The target is an SRPBCC family protein from the Terrabacteria group.

Target sequence: MSIDIDAPPEAVWPYLVEPEKTMEWFTALKRFDWTSEPGGVGSTFYWLEEASGRQFNINFETTEWEPNRVFAYRMTDGDFFKSYDERWTIDEIPGGCRFTFNDHIVFPYGPIGWIIGYFAARNAATEGAEIRENLKRIVEAEAN

Starting binder sequence: REFLEDLKDFDDDFVTIAKIVEKFSKEDLEKLYEIAEEMYEAYDDEELKKLLKILSELIKEKE

In silico complex, binder last:
Amino acid sequence: MSIDIDAPPEAVWPYLVEPEKTMEWFTALKRFDWTSEPGGVGSTFYWLEEASGRQFNINFETTEWEPNRVFAYRMTDGDFFKSYDERWTIDEIPGGCRFTFNDHIVFPYGPIGWIIGYFAARNAATEGAEIRENLKRIVEAEAN
Amino acid sequence: REFLEDLKDFDDDFVTIAKIVEKFSKEDLEKLYEIAEEMYEAYDDEELKKLLKILSELIKEKE
């Protein structure tokens, strides 16, 4: 899932990795704390995410780090989720950049979690697009 | 929803699953029910049995 942003990658990158900026557009995210020195493969951070009437405490480890290009991470410990992997990429394009949001989230209960996850993704597609539009709006306003 | 308040005897993670599926359309709930039913016939799994019960009640509520 991607969105084109009329700004250079350097304008988008802070909104992926700086907690206060990330929380401006990623509204389910109620808390984001780096628990190591920020950045680099092996760095660690904590999220408090709120959805479906529940709060989720999740600890992550950075798995890919290329400033202004790639921020990827995986859950190491946390509530509810069987696994939680995400890869955020920024690709340069004519007139700006393309932000791509790749997640691989698995719910508990094995095959039950797999089929629920499939339908959850279908039912959340509009909300996901709205969050990406938030990022676009905020970044473009700053680059103005 | 009255039905979801009756789920307090289930663990927190399963209640979370129930709240997620509650927001699905009736069409998607019906499709999910068919898939879960086929899995239950193959596996006879207690969690699948609980899921089928929840789905049947949610489909009923959306009539």

Every structure and every binding result described here was computed by a model; none was measured at the bench.

The first design is D12P + K31T + I35L. Its predicted effect on affinity is detrimental, by a plain margin. In the parent, the binder's Asp12, on the second helix, only grazes the target's Arg54. Lys31 and Ile35 sit on the third helix: Lys31 lies against the target's Phe119 with its positive charge close to that of Arg122, and Ile35 packs against Ile115 and Phe119. The model cannot settle how the variant docks, so its new contacts can't be read. One likely contributor is proline, which tends to disrupt a helix, but the three swaps came together and none can be blamed alone. The parent stays as it was.

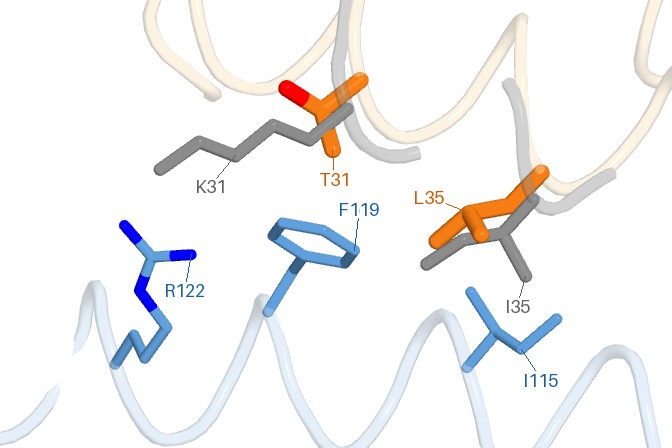
Close-up of I35L and K31T with the target's Ile115, Phe119 and Arg122; the old side chains are gray, the new ones orange and the target's residues blue. Each close-up shows one of several predicted models, with close polar atoms joined by dashes; the text goes by what most predictions agree on, which may be fewer bonds.

The next design is D28L + L32A + E47L. The modelled binding call for this trio against the target is a loss, and a large one. The binder's Asp28, on the third helix, forms a salt bridge with the target's Arg122, hydrogen-bonds to Asn123 and rests on Phe119. Leu32, one turn along, packs against Ile115, Ile116 and Phe119, while Glu47, on the fourth helix, leans on Tyr109. With the swaps in place, no reliable docked arrangement emerges. Leucine's side chain cannot hydrogen-bond, so the link from position 28 to Asn123 would probably go, though the other two swaps may matter as much. The parent is kept.

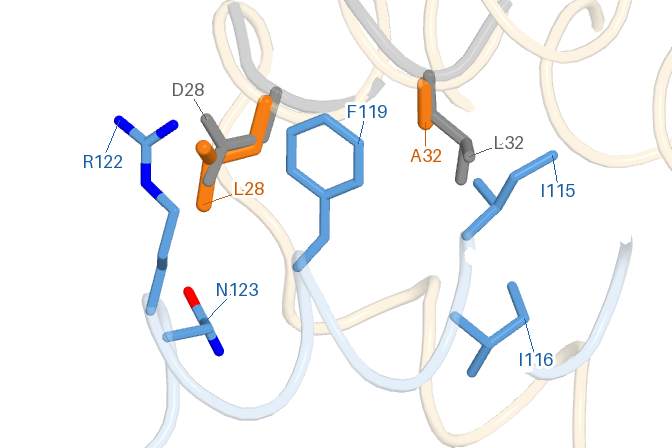
Close-up of D28L and L32A with the target's Ile115, Ile116, Phe119, Arg122 and Asn123.

Now take D13N + I17W + F24L. For this variant, the predicted strength of binding shrinks severely. Asp13 and Ile17 are on the binder's second helix. Asp13 pairs its charge with the target's Arg54 and packs on Phe80 and Tyr109; Ile17 is in contact with Phe80, Phe107, Tyr109 and Ile116. Phe24, in the loop after that helix, covers Phe119, Ala120 and Asn123. None of these contacts can be followed into the variant, whose position on the target is left uncertain. Tryptophan is much bulkier than isoleucine and may not fit among four target side chains, but the design doesn't separate that swap from its companions. The parent carries on unchanged.

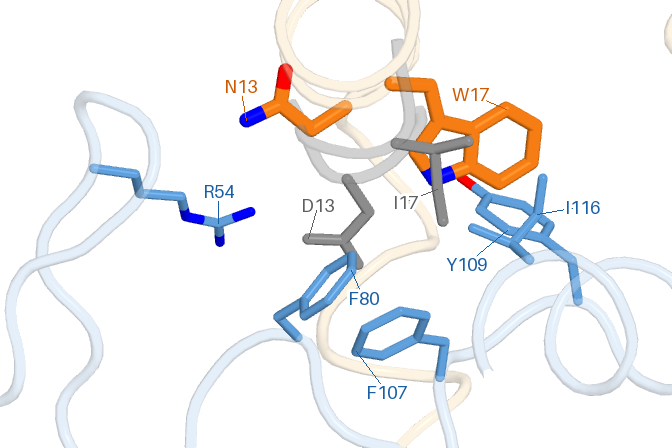
Close-up of I17W and D13N, with the variant laid onto the earlier design's pose, beside the target's Arg54, Phe80, Phe107, Tyr109 and Ile116.

Next comes T16F + M39Q. The affinity of this variant, set against the parent, is predicted to come out behind, by a plain margin. The binder's Thr16, on the second helix, hydrogen-bonds to the target's Arg54 and packs against Arg54, Phe56 and Phe80. Met39, far along the third helix, packs on Pro111 and Ile115. The variant's placement is too uncertain to show what Phe16 or Gln39 would touch. The parent's contacts alone do not explain the drop, and nothing here tells which swap is responsible. Neither is carried forward.

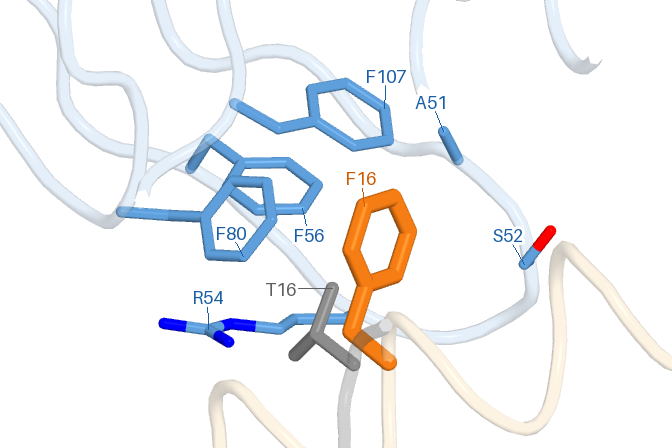
Close-up of T16F with the target's Ala51, Ser52, Arg54, Phe56, Phe80 and Phe107.

The following design is D28Q + K31T + M39Q, all on the binder's third helix. Taken together, the three seem to help binding, plainly so by the model's estimate. Gln28 gives up the salt bridge with the target's Arg122 but keeps its hydrogen bond to Asn123 and its packing on Phe119. Thr31 still rests on Phe119, and Gln39 now touches Ile112 instead of Pro111 and Ile115. Elsewhere, the backbone of Asp12 gains a hydrogen bond to Arg54 and Phe24 reaches Ile116, while Asp11 loses its hydrogen bond to Tyr109, Phe14 its packing on Tyr109 and Ile17 its packing on Phe107. Removing a positive charge from beside Arg122 is a plausible benefit of K31T, though the credit belongs to the set. All three swaps enter the new parent.

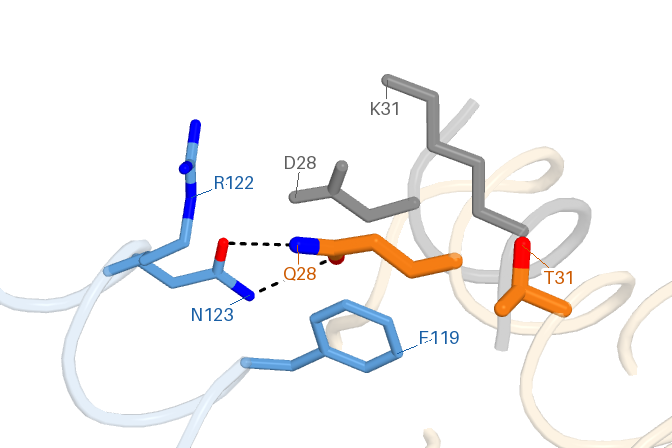
Close-up of D28Q and K31T with the target's Phe119, Arg122 and Asn123.

L48D is a single swap on the binder's fourth helix. The thing to know about it is that it is predicted to weaken the interaction with the target, plainly though not drastically. In the parent, Leu48 packs on the target's Ile112. Asp48 hardly reaches that residue, and a new contact between the binder's Leu32 and the target's Phe119 does not make up the difference. The likely reason is simple: a charged side chain gains little beside a greasy isoleucine. Since nothing else changed, the loss can be assigned to this position. Leu48 stays.

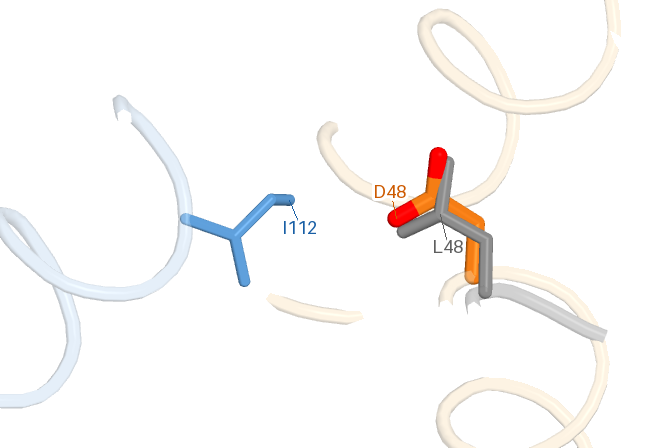
Close-up of L48D with the target's Ile112.

Next is D13E + E47R. The expected effect on affinity is detrimental, to a plain degree. Glu13 keeps the salt bridge with the target's Arg54 and the packing on Phe80, but loses Tyr109. Arg47 has no lasting contact, where Glu47 had only a marginal one with Tyr109. The binder's Phe3 now packs on Tyr109 and Ile112, and its Asp6 forms a salt bridge with Lys82. Against those gains, the backbone hydrogen bond from Asp12 to Arg54 disappears, and Leu32 leaves Ile115. Glutamate is longer than aspartate, so it may carry the same charge without fitting the same space. The pair remains unseparated, and the parent is retained.

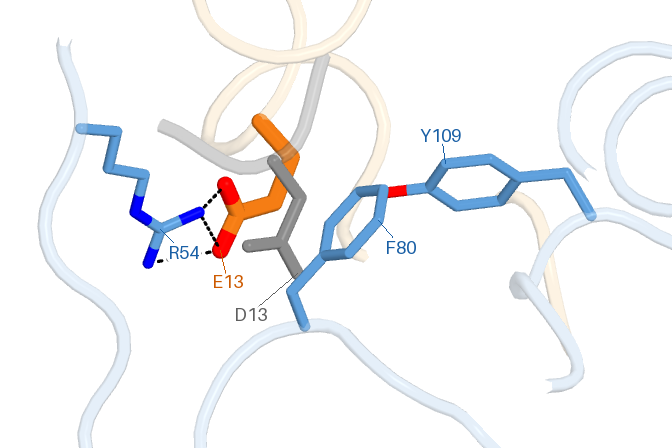
Close-up of D13E with the target's Arg54, Phe80 and Tyr109.

F24V changes one residue, in the loop between the binder's second and third helices. The computed binding call against the target is a loss, and a large one. Phe24 packs against the target's Ile116, Phe119 and Ala120 in the parent. For Val24, the model offers no dependable picture of the interface. Valine is also greasy, but it is smaller and has no aromatic ring, so it probably covers less of this patch. With no other swap present, the result points directly at position 24. Phenylalanine remains in the parent.

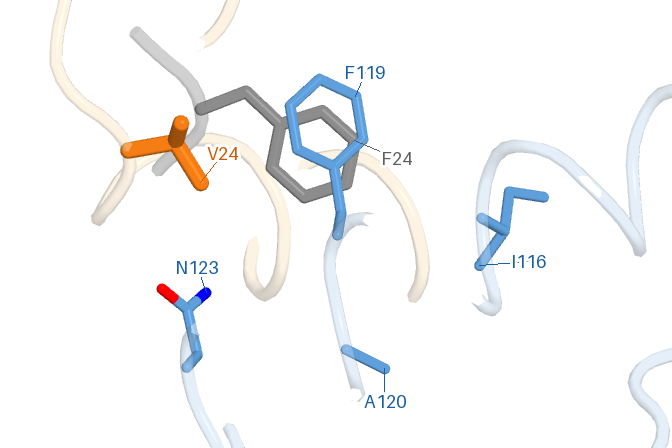
Close-up of F24V with the target's Ile116, Phe119, Ala120 and Asn123.

The next design is V21I + L32M + I35H. For this variant, the modelled strength of binding shrinks by a large margin. Val21, on the binder's second helix, packs on the target's Ile116. Leu32 and Ile35, on the third, cover Ile115, with Leu32 also touching Ile116. How the replacements would meet these residues is unclear, because the variant has no trustworthy docked position. Histidine is more polar than isoleucine and so is probably a poor partner for Ile115, but the two milder swaps cannot be cleared. The parent keeps all three original residues.

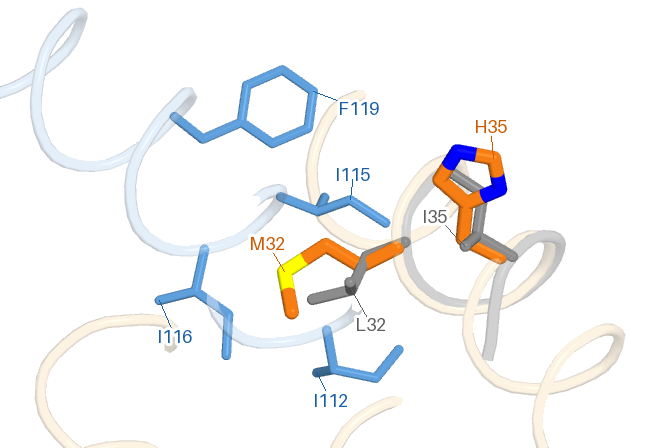
Close-up of L32M and I35H with the target's Ile112, Ile115, Ile116 and Phe119.

I17T returns to the middle of the second helix, this time with a single swap. The affinity of this variant, set against the parent, is predicted to come out far behind. Ile17 currently packs against the target's Phe80, Tyr109 and Ile116. Threonine has a similar branched outline but places a polar hydroxyl among those largely greasy neighbours, which may account for the loss. The variant's own contacts can't be checked, since its docking is unresolved. Isoleucine is kept.

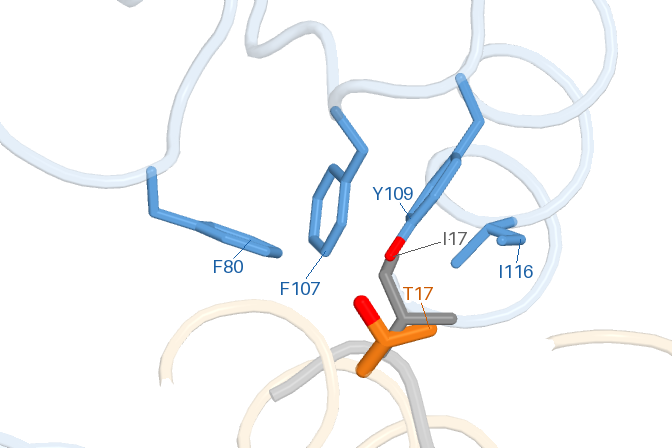
Close-up of I17T with the target's Phe80, Phe107, Tyr109 and Ile116.

I17V tests the same position with a side chain that is greasy throughout. It seems to hurt binding, and the predicted harm is again large. Valine is just one carbon shorter than isoleucine, yet the model loses its firm placement of the binder beside Phe80, Tyr109 and Ile116. Polarity therefore cannot be the whole story at position 17. The missing carbon may leave the site underfilled, an inference that sits comfortably with the result for threonine, which is also smaller than isoleucine. Ile17 remains in the parent.

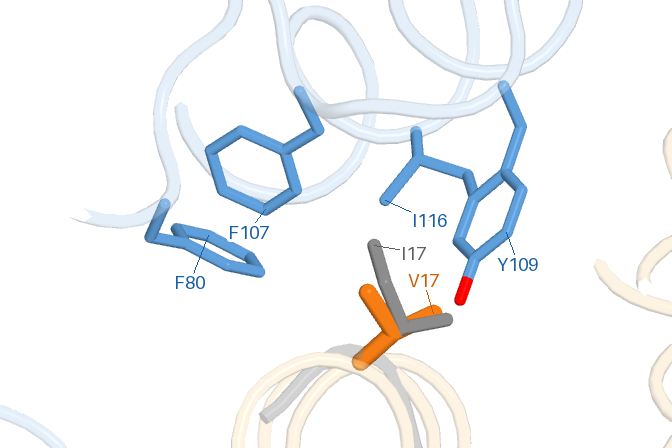
Close-up of I17V with the target's Phe80, Phe107, Tyr109 and Ile116.

T16Y + L32W puts two large aromatic residues into the binder. The thing to know about this pair is that it is predicted to weaken the interaction with the target, and heavily. Thr16 hydrogen-bonds to the target's Arg54 and packs on Arg54, Phe56 and Phe80; Leu32 packs on Ile115 and Ile116. Neither replacement can be placed reliably at the interface. Tryptophan is far larger than leucine and may crowd the third helix against the target, but Tyr16 might equally be at fault. Both swaps are dropped.

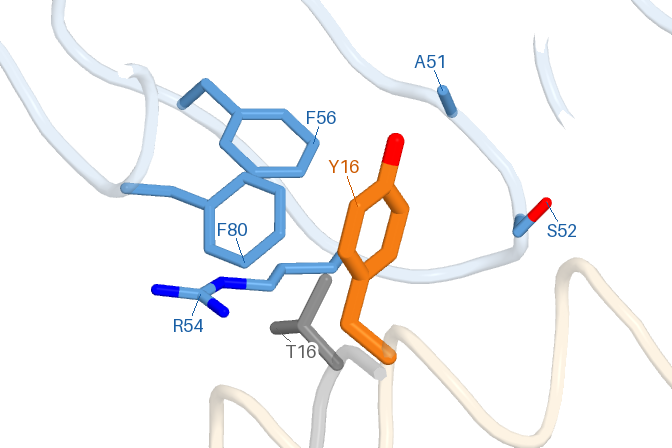
Close-up of T16Y with the target's Ala51, Ser52, Arg54, Phe56 and Phe80.

I20V + F24M follows. The predicted effect on affinity is strongly detrimental. The binder's Ile20, near the end of the second helix, packs on the target's Phe107, and Phe24 covers Ile116, Phe119 and Ala120. The variant yields no settled interface to compare with this. Methionine is greasy and fairly long but lacks an aromatic ring, which may be what the patch around Phe119 misses. I20V is the gentler change, yet its share of the loss is unknown. The parent retains Ile20 and Phe24.

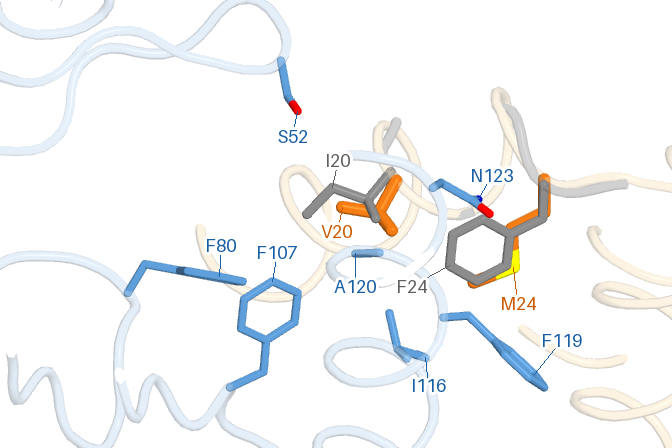
Close-up of F24M and I20V, with the variant laid onto the earlier design's pose, beside the target's Ser52, Phe80, Phe107, Ile116, Phe119, Ala120 and Asn123.

The next design is Q28E + A36I + E47S. The modelled binding call against the target is a loss of plain size. Glu28 keeps the parent's contacts with the target's Phe119 and Asn123 and adds a salt bridge with Arg122. Ile36 now packs on Ile112, which Ala36 merely brushed, and Ser47 makes no steady contact. Asp6 also reaches Tyr109, Lys19 reaches Ser52 and Ile20 reaches Phe80. On the other side, Asp12 loses its backbone hydrogen bond to Arg54, and Gln39 loses Ile112. With so much gained, the contacts do not really explain the result. They do show that an added salt bridge need not improve a design. The parent is unchanged.

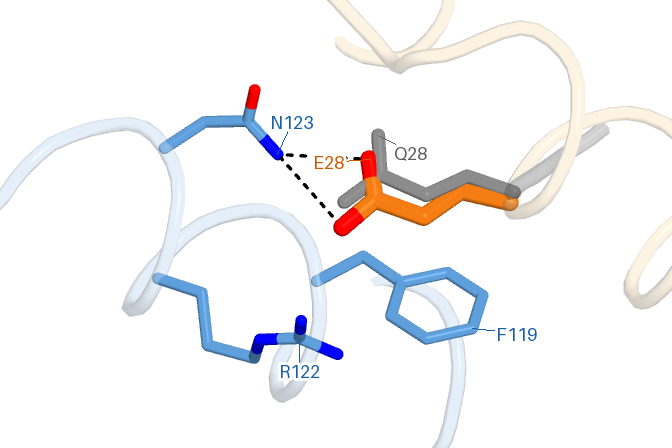
Close-up of Q28E with the target's Phe119, Arg122 and Asn123.

L32V is a lone swap in the middle of the third helix. For this variant, the predicted strength of binding grows by a plain margin. Leu32 packs on the target's Ile115 and Ile116; Val32 keeps Ile116 and trades Ile115 for Phe119. Its neighbours also gain: Ile35 now packs on Pro111 and Ile112, and Ala36 on Ile112. Valine is smaller than leucine, which may let the nearby residues meet the target more fully. The improvement belongs to this one change, and Val32 joins the parent.

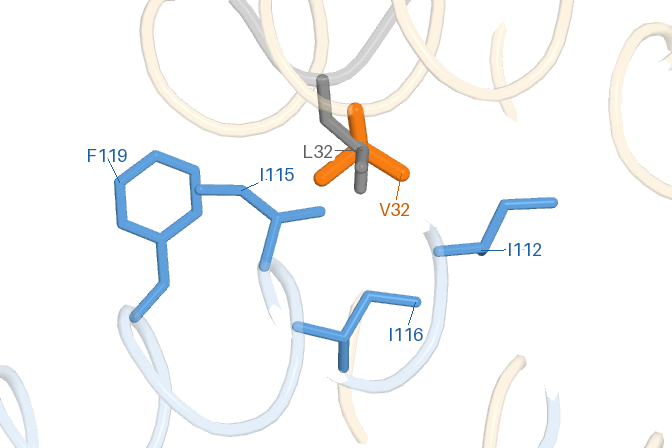
Close-up of L32V with the target's Ile112, Ile115, Ile116 and Phe119.

Next is D13F + I20V + F24D. The affinity of this variant, set against the parent, is predicted to come out far behind. Asp13 holds a salt bridge with the target's Arg54 and packs on Phe80, Ile20 packs on Phe107, and Phe24 covers Ile116, Phe119 and Ala120. No convincing arrangement of the variant on the target is found. Asp24 would set a negative charge against a greasy patch, a likely source of trouble, though the separate effects are hidden. None of the three swaps is kept.

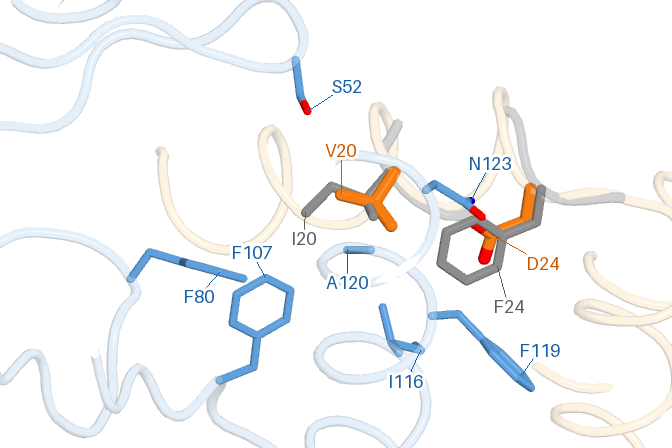
Close-up of F24D and I20V, with the variant laid onto the earlier design's pose, beside the target's Ser52, Phe80, Phe107, Ile116, Phe119, Ala120 and Asn123.

D13I + K19H + Q28Y spans the second and third helices. The combination seems to hurt binding, by a large predicted margin. Besides Asp13 with its salt bridge to the target's Arg54, it alters Lys19, which lightly touches Ser52 and Gly53, and Gln28, which packs on Phe119 and hydrogen-bonds to Asn123. The model gives no firm docking from which to read the replacements. Isoleucine has no charge to offer Arg54, a probable cost, but His19 and Tyr28 may contribute too. The parent goes forward as before.

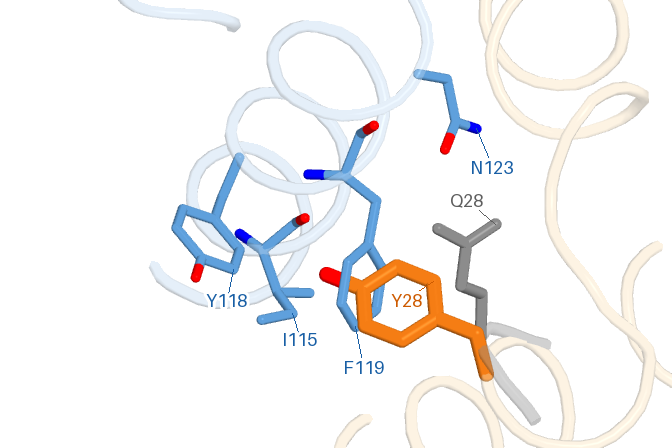
Close-up of Q28Y, with the variant laid onto the earlier design's pose, beside the target's Ile115, Tyr118, Phe119 and Asn123.

D12N + D13N replaces two neighbouring acids with their neutral counterparts. The thing to know about this pair is that it is predicted to weaken the interaction with the target, by a plain amount. Asn12 loses the backbone hydrogen bond to the target's Arg54 and barely meets that residue. Asn13 still packs on Phe80 and gains a hydrogen bond to Tyr109, but its salt bridge with Arg54 is gone. The backbone hydrogen bond from Phe14 to Tyr109 is lost as well. Removing negative charge from beside a positively charged arginine is the likely cost, shared in unknown proportion between the two positions. Both aspartates stay.

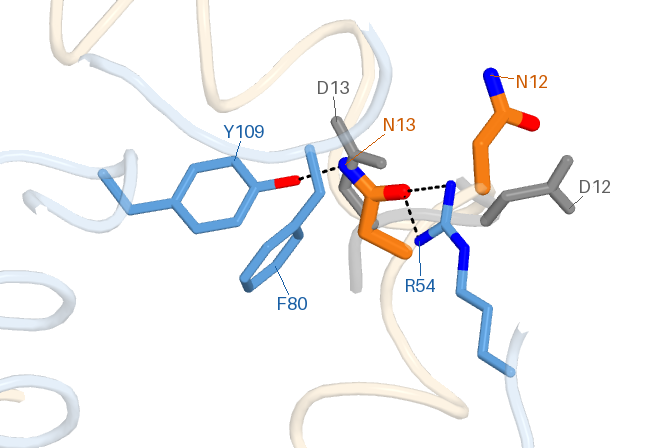
Close-up of D13N and D12N with the target's Arg54, Phe80 and Tyr109.

T16F + E47K brings phenylalanine back to position 16, now with a different partner and in a changed parent. The predicted effect on affinity is beneficial, by a plain margin. Thr16's hydrogen bond to the target's Arg54 is given up, but Phe16 packs on Ala51, Ser52, Arg54, Phe56, Phe80 and Phe107, a wider set than before. Asp13 gains a hydrogen bond to Tyr109. In exchange, Phe14 loses its backbone hydrogen bond to Tyr109, Ile17 its packing on Ile116 and Ile20 its packing on Phe107. Position 47 has no steady contact before or after, so the contacts point towards Phe16, whose large greasy ring probably covers more surface. Without T16F alone, that remains an inference. Both swaps are carried forward.

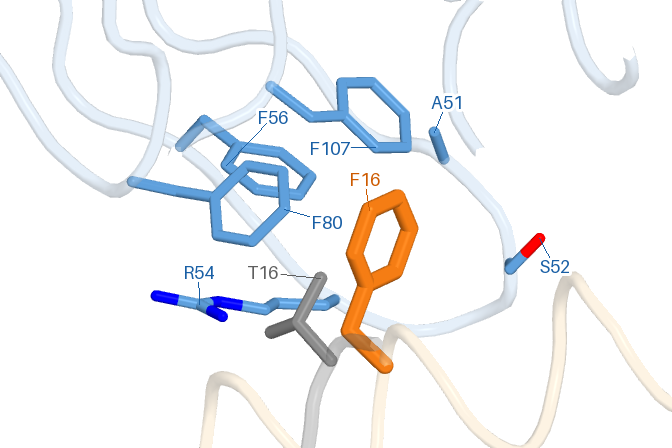
Close-up of T16F with the target's Ala51, Ser52, Arg54, Phe56, Phe80 and Phe107.

This last parent is the best design overall, predicted to bind far better than the starting one. It carries T16F + D28Q + K31T + L32V + M39Q + E47K.

Final binder sequence: REFLEDLKDFDDDFVFIAKIVEKFSKEQLETVYEIAEEQYEAYDDEKLKKLLKILSELIKEKE

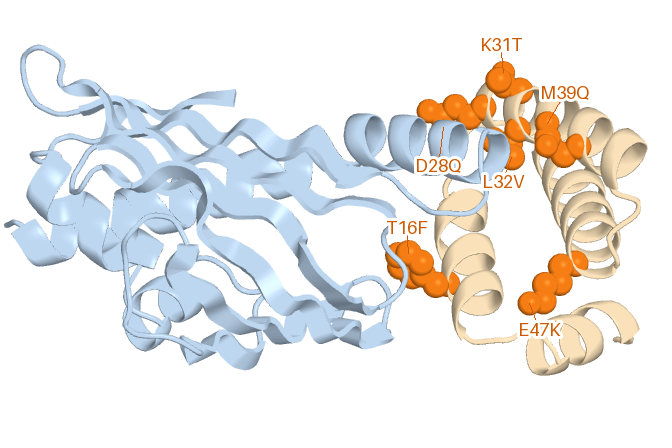
The whole final complex, with the target in pale blue, the binder in pale orange and the side chains that differ from the start shown as orange spheres.

What this target wants from a binder, as far as the predictions go, is a largely greasy surface with a few well-placed polar contacts. The clearest requirements are at positions 17 and 24. Position 17 favors isoleucine: valine and threonine each fail alone, and tryptophan fails in company. Position 24 favors phenylalanine, to cover the target's Ile116, Phe119 and Ala120; valine fails alone, and leucine, methionine and aspartate fail within larger sets.

On the third helix, position 32 favors valine over leucine, the one improvement here that rests on a single swap. Alanine, methionine and tryptophan there all belong to losing combinations. Position 35 is best left as isoleucine, although leucine and histidine were never tried alone. Position 48, on the fourth helix, favors a greasy residue beside Ile112 and should not be aspartate.

Around the target's Arg54, the predictions favor keeping aspartate at positions 12 and 13. Every replacement of either sits in a losing design, though always alongside other swaps. Even glutamate at 13, which preserves the charge, does not rescue its design. Phenylalanine at 16 looks valuable for its broad packing, but with caution: it loses beside M39Q in the original parent and wins beside E47K in the later one.

Near Arg122 and Asn123, glutamine at 28 and threonine at 31 belong to a winning set with glutamine at 39, so their separate merits are unknown. Restoring an acid at 28 regains a salt bridge, yet its design still loses. The broader advice is to fill the greasy patches with side chains of the right size, keep the acids facing Arg54, and avoid judging a swap by the number of contacts it adds.